The nanobody covers a surface of the Gp77 phage protein from Bifidobacterium magnum made up of C-terminal strands, the loop leading into them and a short stretch of helix. All structures and binding effects here are computed rather than measured.

The target sequence is: MSTRDIIAERDNGCCVRCGKYCIGQTASIHHRKRRSQANKRERDQPQNLVLLCGTGTTGCHGWAHANVADAQTMGYLLHSWEDPAARPVYTKDGWKQPLEDGTYKTIN

The starting nanobody, numbered sequentially along its chain, is: QVQLVESGGGLVQAGGSLRLSCAASGFTSDALIFHWYRQAPGKEREWVAAIYIDDGDTHYADSVKGRFTISRDNAKNTVYLQMNSLKPEDTAVYYCNVLDLSGKPTATEYWGQGTQVTVSA

Predicted structure:
């Protein structure tokens, strides 16, 4: 199973932030830790990836890049020193930690 | 008012053990994730381990799995890092970090001052 298939299944084909159904629509597999800052192991792990509607300039994906400070505090963008395995993201369903097995841990 | 104070660092021979402590005060919820990070001279800061305060779930960097154990004592508001089988490569300043998730939708991050660990050959 490819990484893309794992993310689509985990996220039910929906934008993690707003819930918009993305199958057959403009959407992105967003890297929380930037590709240039992530090592080869962490870059494409499920912990680093979330499905977002839009492109780099539209939708929630565009929002993350246009609102870096807020995106960082909500976990959609990570600092270079952070590890995606130990940093949750604030989703439409609250705080979630993406896990290595391609699922989420809910934090309450 | 939030404070994080690390302790337990020191000099130890390779193969030895140390226990680091991170005493926390000023937090009002258990929606917290404690991290240990470390930074050796001339190197980038590196994540080491994490523990979720609400359920005790733990995570480790590959470089320390099987040697380090992170744990919590919620009654004392203290998180520990038990470091066994220490290697010279573990030499670094170790930092306690807390991610406070109670202020939804954003997290607030807090850092301790660090404690030095030196592992001699």
């Amino acid at each position: 199973m490819s990484t893309r298939d794992i993310i689509a299944e985990r996220d039910n084909g929906c934008c993690v932030r707003c819930g918009k159904y993305c199958i057959g629509q403009t959407a992105s597999i967003h890297h929380r830790k930037r590709r240039s800052q992530a090592n080869k192991r962490e870059r494409d792990q499920p912990q680093n990836l979330v499905l977002l509607c839009g492109t780099g300039t539209t939708g929630c994906h565009g929002w993350a890049h246009a609102n870096v400070a807020d995106a960082q505090t909500m976990g959609y963008l990570l600092h270079s020193w952070e590890d995606p395995a130990a940093r949750p993201v604030y989703t439409k369903d609250g705080w979630k930690q993406p896990l290595e097995d391609g699922t989420y841990k809910t934090i309450n | 008012q939030v404070q994080l104070v690390e302790s337990g660092g020191g000099l130890v021979q390779a193969g030895g053990s140390l226990r680091l402590s991170c005493a926390a005060s000023g937090f009002t919820s258990d929606a917290l994730i404690f991290h240990w990070y470390r930074q050796a001279p001339g190197k980038e800061r590196e994540w080491v381990a994490a523990i979720y305060i609400d359920d005790g779930d733990t995570h480790y960097a590959d470089s320390v799995k099987g040697r380090f154990t992170i744990s919590r004592d919620n009654a004392k508001n203290t998180v520990y890092l038990q470091m066994n089988s220490l290697k010279p490569e573990d030499t670094a300043v170790y930092y306690c970090n807390v991610l406070d998730l109670s202020g939804k939708p954003t997290a607030t991050e807090y850092w301790g001052q660090g404690t030095q660990v030196t592992v001699s050959a």

The binder's CDR3 lies across target Pro88, Tyr90, Trp95 and Ile107, while CDR2 surrounds target Lys105 and framework residues cover target Trp81. Each step changes the parent, meaning the best design so far.

With L99M and P105E, the predicted interaction loses strength against the parent. Both CDR3 positions keep their partners, Met99 on target Arg87 and Glu105 on target Tyr90. Binder Lys104, however, stops resting against target Tyr90 and Trp95 and makes a backbone hydrogen bond to Trp95, suggesting that the loop has shifted.

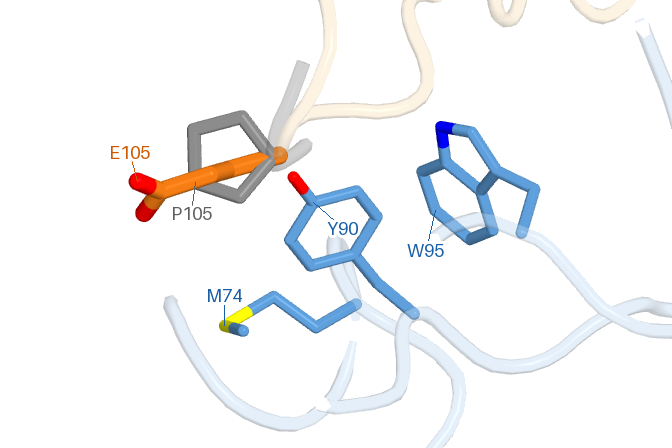
P105E is shown with the old side chain gray, the new one orange and target Met74, Tyr90 and Trp95 blue. Only one of the repeated predictions is pictured each time, with dashes for its possible hydrogen bonds; a bond that most other predictions lack is treated as absent in the text.

Introduced alone, P105W is a setback for predicted binding. Tryptophan still meets target Tyr90, but binder Lys104 again trades its packing for a backbone hydrogen bond, now to Tyr90. Proline restricts the backbone, so its value may lie in shaping CDR3.

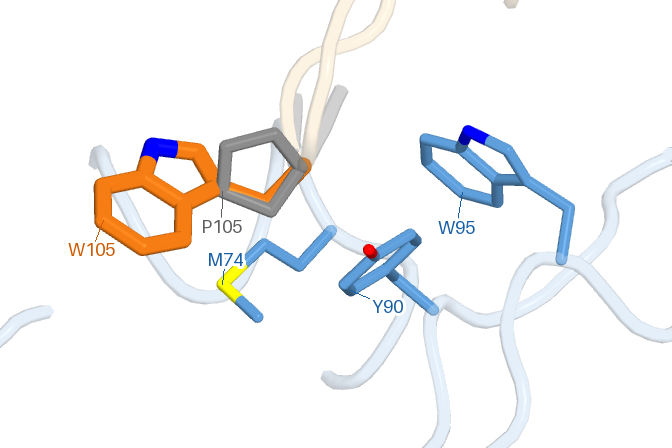
P105W is shown with target Met74, Tyr90 and Trp95.

Following D54I, the complex shows improved predicted binding, and this variant becomes the parent. In CDR2, the aspartate grazes target Ile107 and Asn108, and the isoleucine only brushes Thr106 and Ile107. The gain may be indirect: binder Ala31 now touches target Asn108, the binder's Leu101 backbone hydrogen-bonds to that residue, and binder Tyr52 bonds to the target's Ala85 backbone, although binder Lys104 leaves target Trp95.

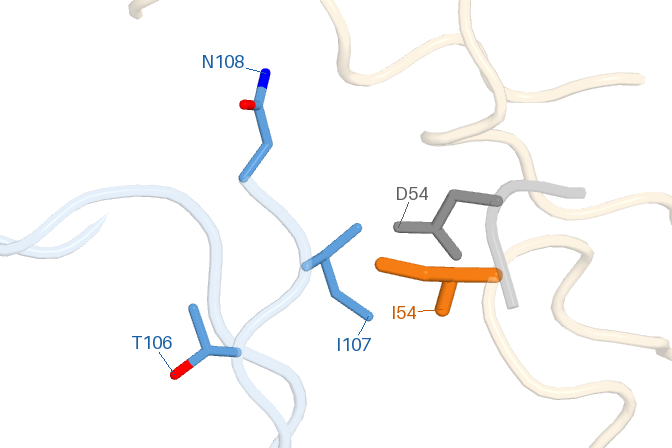
D54I is shown with target Thr106, Ile107 and Asn108.

Modelled engagement of the target wanes sharply with D57V and L99F. The parent's Asp57 forms a salt bridge with target Lys105, and its Leu99 lies against target Arg87. The variant cannot be placed reliably, so its contacts are unknown. Either the missing charge or the added bulk could be responsible.

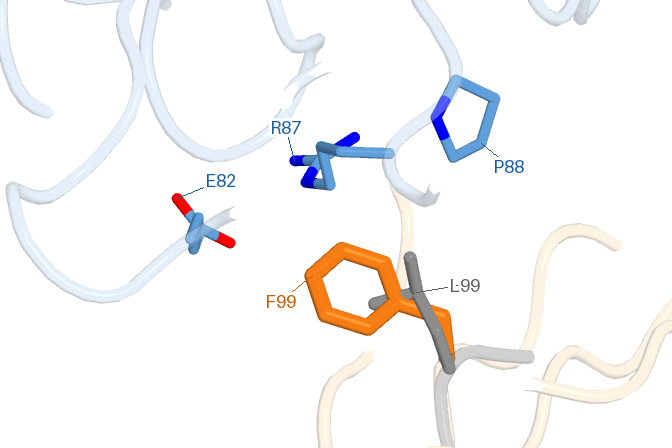
L99F is shown with target Glu82, Arg87 and Pro88.

The L99A and S102H variant makes a much weaker predicted interaction than the parent. Alanine no longer reaches target Arg87, and histidine loses the backbone hydrogen bond from binder Ser102 to target Asn108. The contacts that arrived with D54I vanish too, so the disturbance seems to spread beyond CDR3.

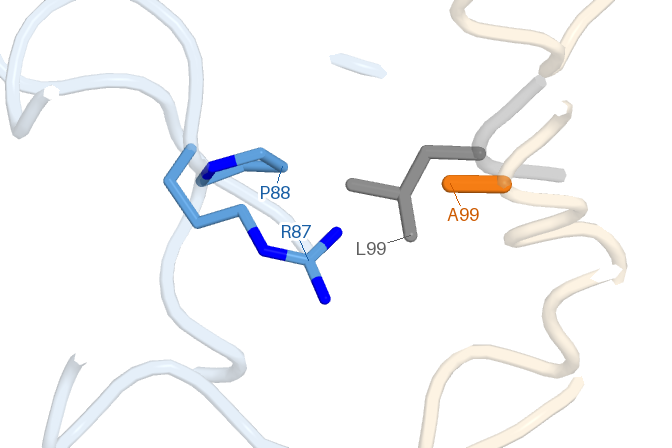
L99A is shown with target Arg87 and Pro88.

Introduced together, H59R and S102T improve predicted binding and are carried forward. In CDR2, His59 skims target Ala85, whereas arginine sits near target Lys105, a like-charge pairing that hardly explains a gain. Binder Thr102 keeps the backbone bond to target Asn108. The benefit may come from their neighbours, as binder Asp57 now nestles against Lys105 and binder Lys104 hydrogen-bonds to the Asn108 backbone.

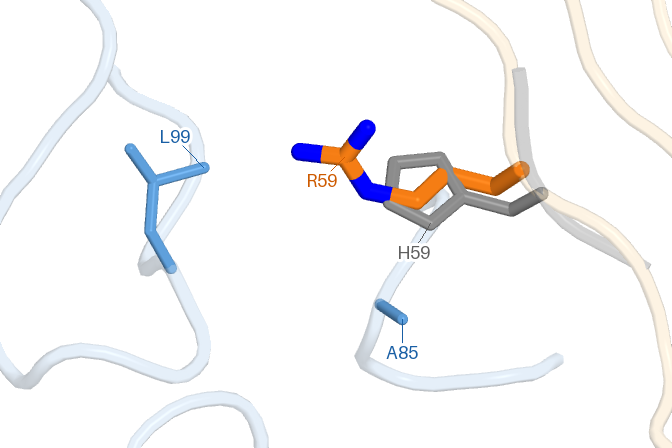
H59R is shown with the target's Ala85 and Leu99.

Following L101Y and A107F, both in CDR3, computed binding is severely impaired. Tyrosine retains leucine's contacts with target Pro88, Trp95 and Ile107 and adds a hydrogen bond to Arg87. Phenylalanine touches target Thr73, Arg87 and Trp95 but loses alanine's backbone-to-backbone bond with Thr73. Binder Leu99 also comes off Arg87, so the rings may be crowding the loop.

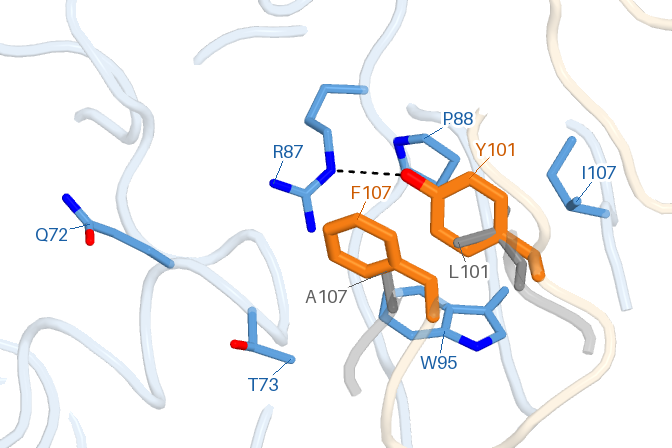
L101Y and A107F are shown with target Gln72, Thr73, Arg87, Pro88, Trp95 and Ile107.

With T102S and T106K, predicted engagement persists about unchanged, and the parent stays. Binder Lys106 keeps threonine's contact with target Thr73 and adds a salt bridge to Asp70, while binder Ser102 loses the backbone bond to target Asn108. These CDR3 effects may cancel, or both may be small.

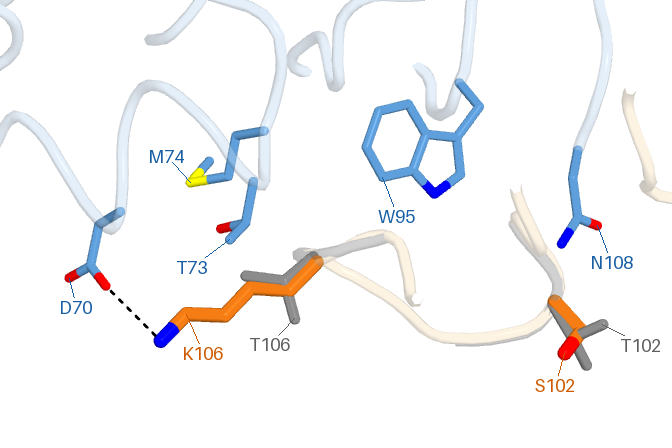
T106K and T102S are shown with target Asp70, Thr73, Met74, Trp95 and Asn108.

The L99Q variant roughly keeps the parent's predicted strength and is not adopted. Glutamine lies along target Arg87 as leucine does, adding a hydrogen bond to it and a contact with Pro88. Binder Tyr37 and Glu109 also engage Arg87, while binder His35 loses its bond to the target's Ala86 backbone. The new polar contacts may only repay that loss and the cost of displacing water.

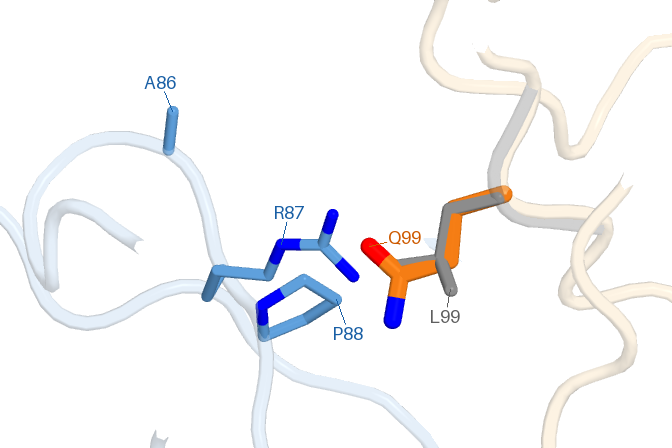
L99Q is shown with target Ala86, Arg87 and Pro88.

Introducing Y52R and E109Y is a large setback for predicted binding. In CDR3, Tyr109 replaces a repulsion from target Glu82 with hydrogen bonds to Glu82 and Arg87, which looks favourable. But Arg52 gives up tyrosine's bonds to target Ala85 and Gln97 and puts positive charge beside target Lys105, whose salt bridge with binder Asp57 breaks. CDR2 is the likelier source of trouble, though this step cannot separate the changes.

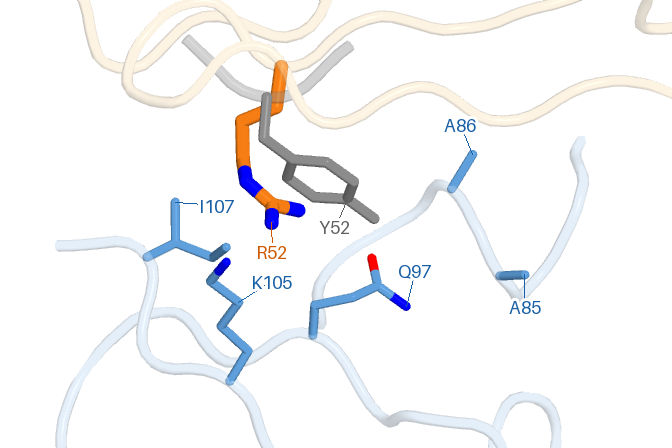
Y52R is shown with target Ala85, Ala86, Gln97, Lys105 and Ile107.

Following D55N, the modelled complex binds far less well. Asparagine is about the size of aspartate but neutral, and the salt bridge to target Lys105 dwindles to a glancing contact. Binder Tyr52 and Asp57 also stop packing against that lysine, which suggests that the charge at 55 holds it in place for the rest of CDR2.

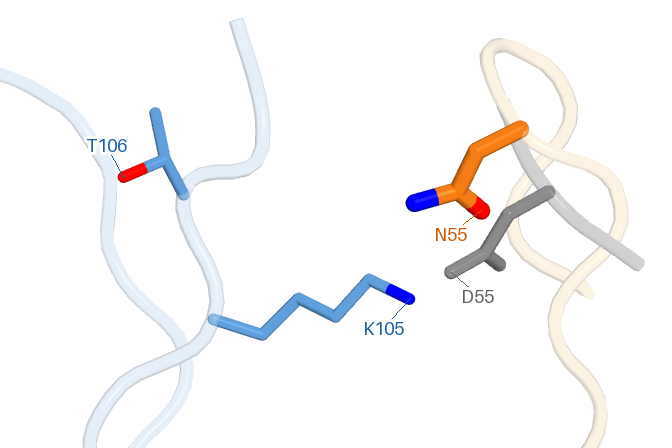
D55N is shown with target Lys105 and Thr106.

Predicted engagement by the Y52D variant wanes. Aspartate gains a salt bridge to target Lys105 but gives up tyrosine's hydrogen bonds and its cover over target Gln97, Lys105 and Ile107. Binder Ala31 and Leu101 also lose contacts with target Asn108. Another charge apparently cannot replace the broad face of a ring.

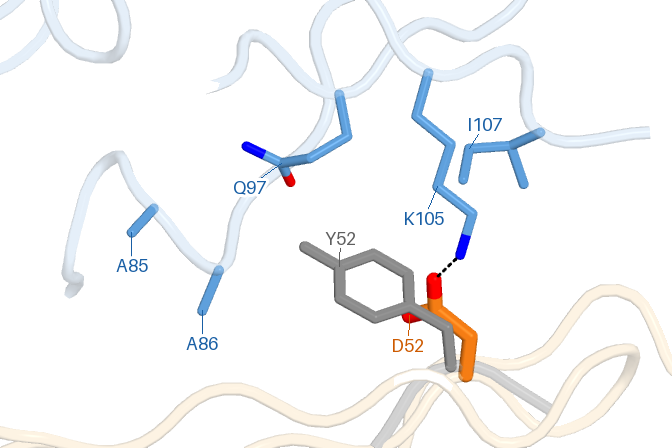
Y52D is shown with target Ala85, Ala86, Gln97, Lys105 and Ile107.

With D55E and P105I, the predicted interaction loses a great deal of strength. In the parent, Asp55 pairs with target Lys105 and Pro105 rests on target Tyr90, but the variant yields no dependable arrangement to compare. The longer acid may misplace its charge, or CDR3 may again suffer without proline.

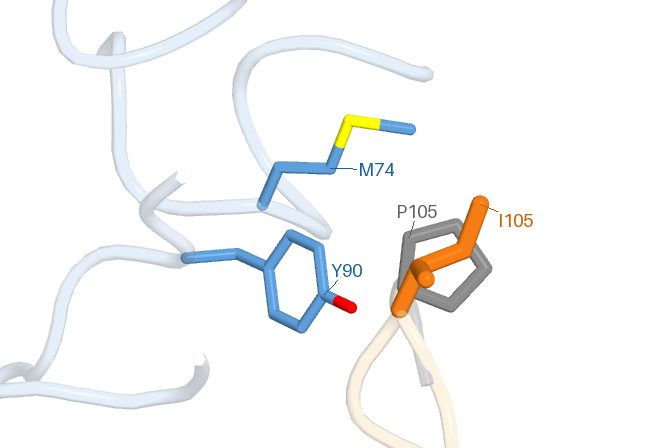
P105I is shown with target Met74 and Tyr90.

On its own, A107T sets predicted binding back. Threonine still touches target Trp95 and hydrogen-bonds to the backbone of target Thr73, but alanine's backbone-to-backbone pairing is gone. As with phenylalanine here, a larger side chain probably keeps the main chains from aligning.

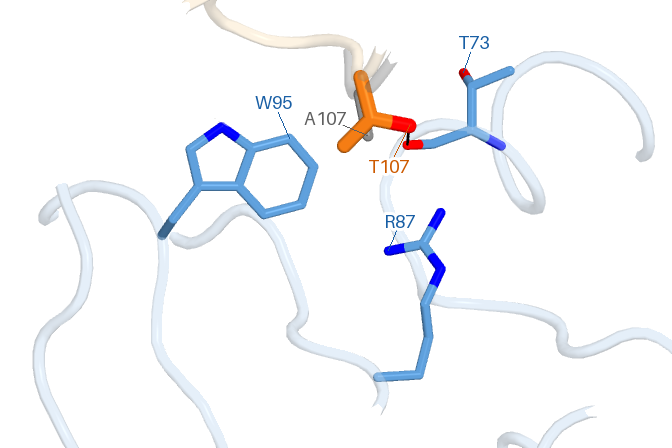
A107T is shown with target Thr73, Arg87 and Trp95.

Following D57T and E109I, computed binding is greatly impaired. Binder Thr57 offers target Lys105 only a hydrogen bond in place of a salt bridge. Binder Ile109 removes the repulsion from target Glu82 but scarcely reaches Trp81, and binder Thr102 loses its bond to target Asn108. A weaker hold on Lys105 is a plausible cause, though it is not isolated.

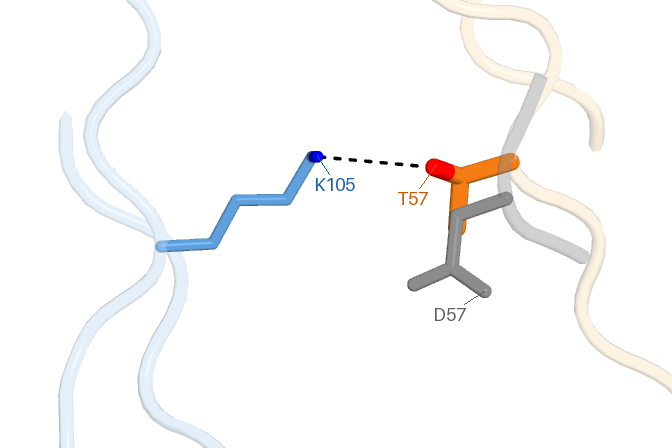
D57T is shown with target Lys105.

Modelled engagement wanes with L99M and L101N. Methionine extends from target Arg87 onto Pro88 and Trp95, but asparagine largely withdraws from the nonpolar patch of target Pro88, Trp95 and Ile107 that Leu101 fills. Backbone bonds from binder residues 101 to 103 disappear as well. A small polar amide seems poorly suited to this patch.

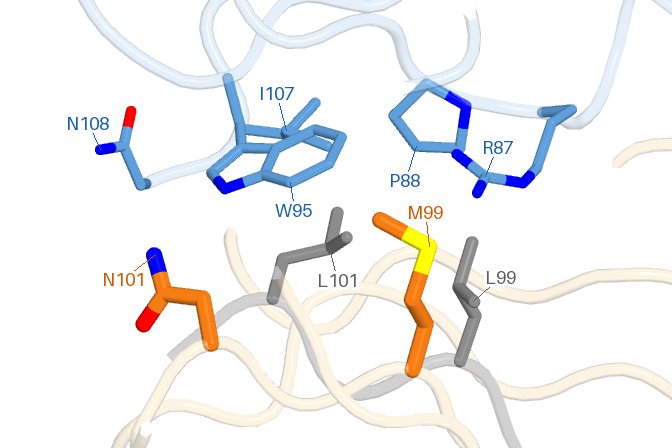
L101N and L99M are shown with target Arg87, Pro88, Trp95, Ile107 and Asn108.

With Y52F and K104R, the predicted interaction gains strength over the parent, and both changes are kept. Phenylalanine preserves the packing against target Gln97, Lys105 and Ile107 without tyrosine's hydrogen bonds, and binder Arg59 takes over bonding to the target's Ala85 backbone. Arg104, like lysine, touches target Tyr90 and bonds to the Asn108 backbone, while binder Thr106 gains contact with target Met74. The hydroxyl appears dispensable, but neither change can be credited alone.

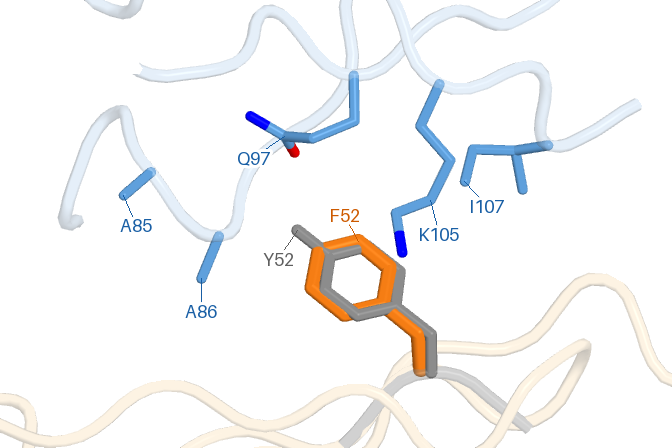
Y52F is shown with target Ala85, Ala86, Gln97, Lys105 and Ile107.

That variant is the best overall, carrying Y52F, D54I, H59R, S102T and K104R. It is predicted to bind far better than the starting nanobody, through a confidently modelled interface.

Its sequence is: QVQLVESGGGLVQAGGSLRLSCAASGFTSDALIFHWYRQAPGKEREWVAAIFIIDGDTRYADSVKGRFTISRDNAKNTVYLQMNSLKPEDTAVYYCNVLDLTGRPTATEYWGQGTQVTVSA

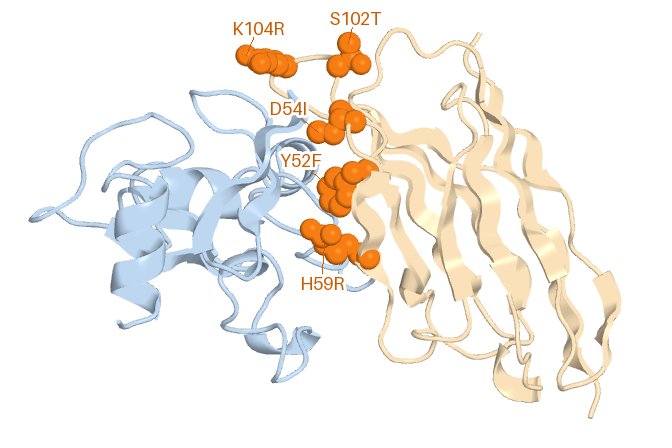
The final complex is shown with the target pale blue, the binder pale orange and side chains that differ from the start as orange spheres.

Against this target, the predictions favor a CDR2 that holds target Lys105 with aspartates at 55 and 57 and an aromatic ring at 52. The evidence is direct for 52 and 55, whereas 57 changes only alongside other positions. Isoleucine is preferred to aspartate at binder position 54, beside target Ile107, and the binder's Arg59, Thr102 and Arg104 are supported as parts of paired changes. The framework contacts around target Trp81 remain untested.

In CDR3, the predictions favor leucine at 101 on the nonpolar patch around target Trp95, proline at 105 against target Tyr90, and a small alanine at 107 that allows backbone pairing with target Thr73. Binder position 99 accepts leucine or glutamine along target Arg87. The things to avoid are neutralizing the acids that face target Lys105, exchanging the ring at 52 for a charge, and adding bulk at 107, even where the replacement brings new contacts.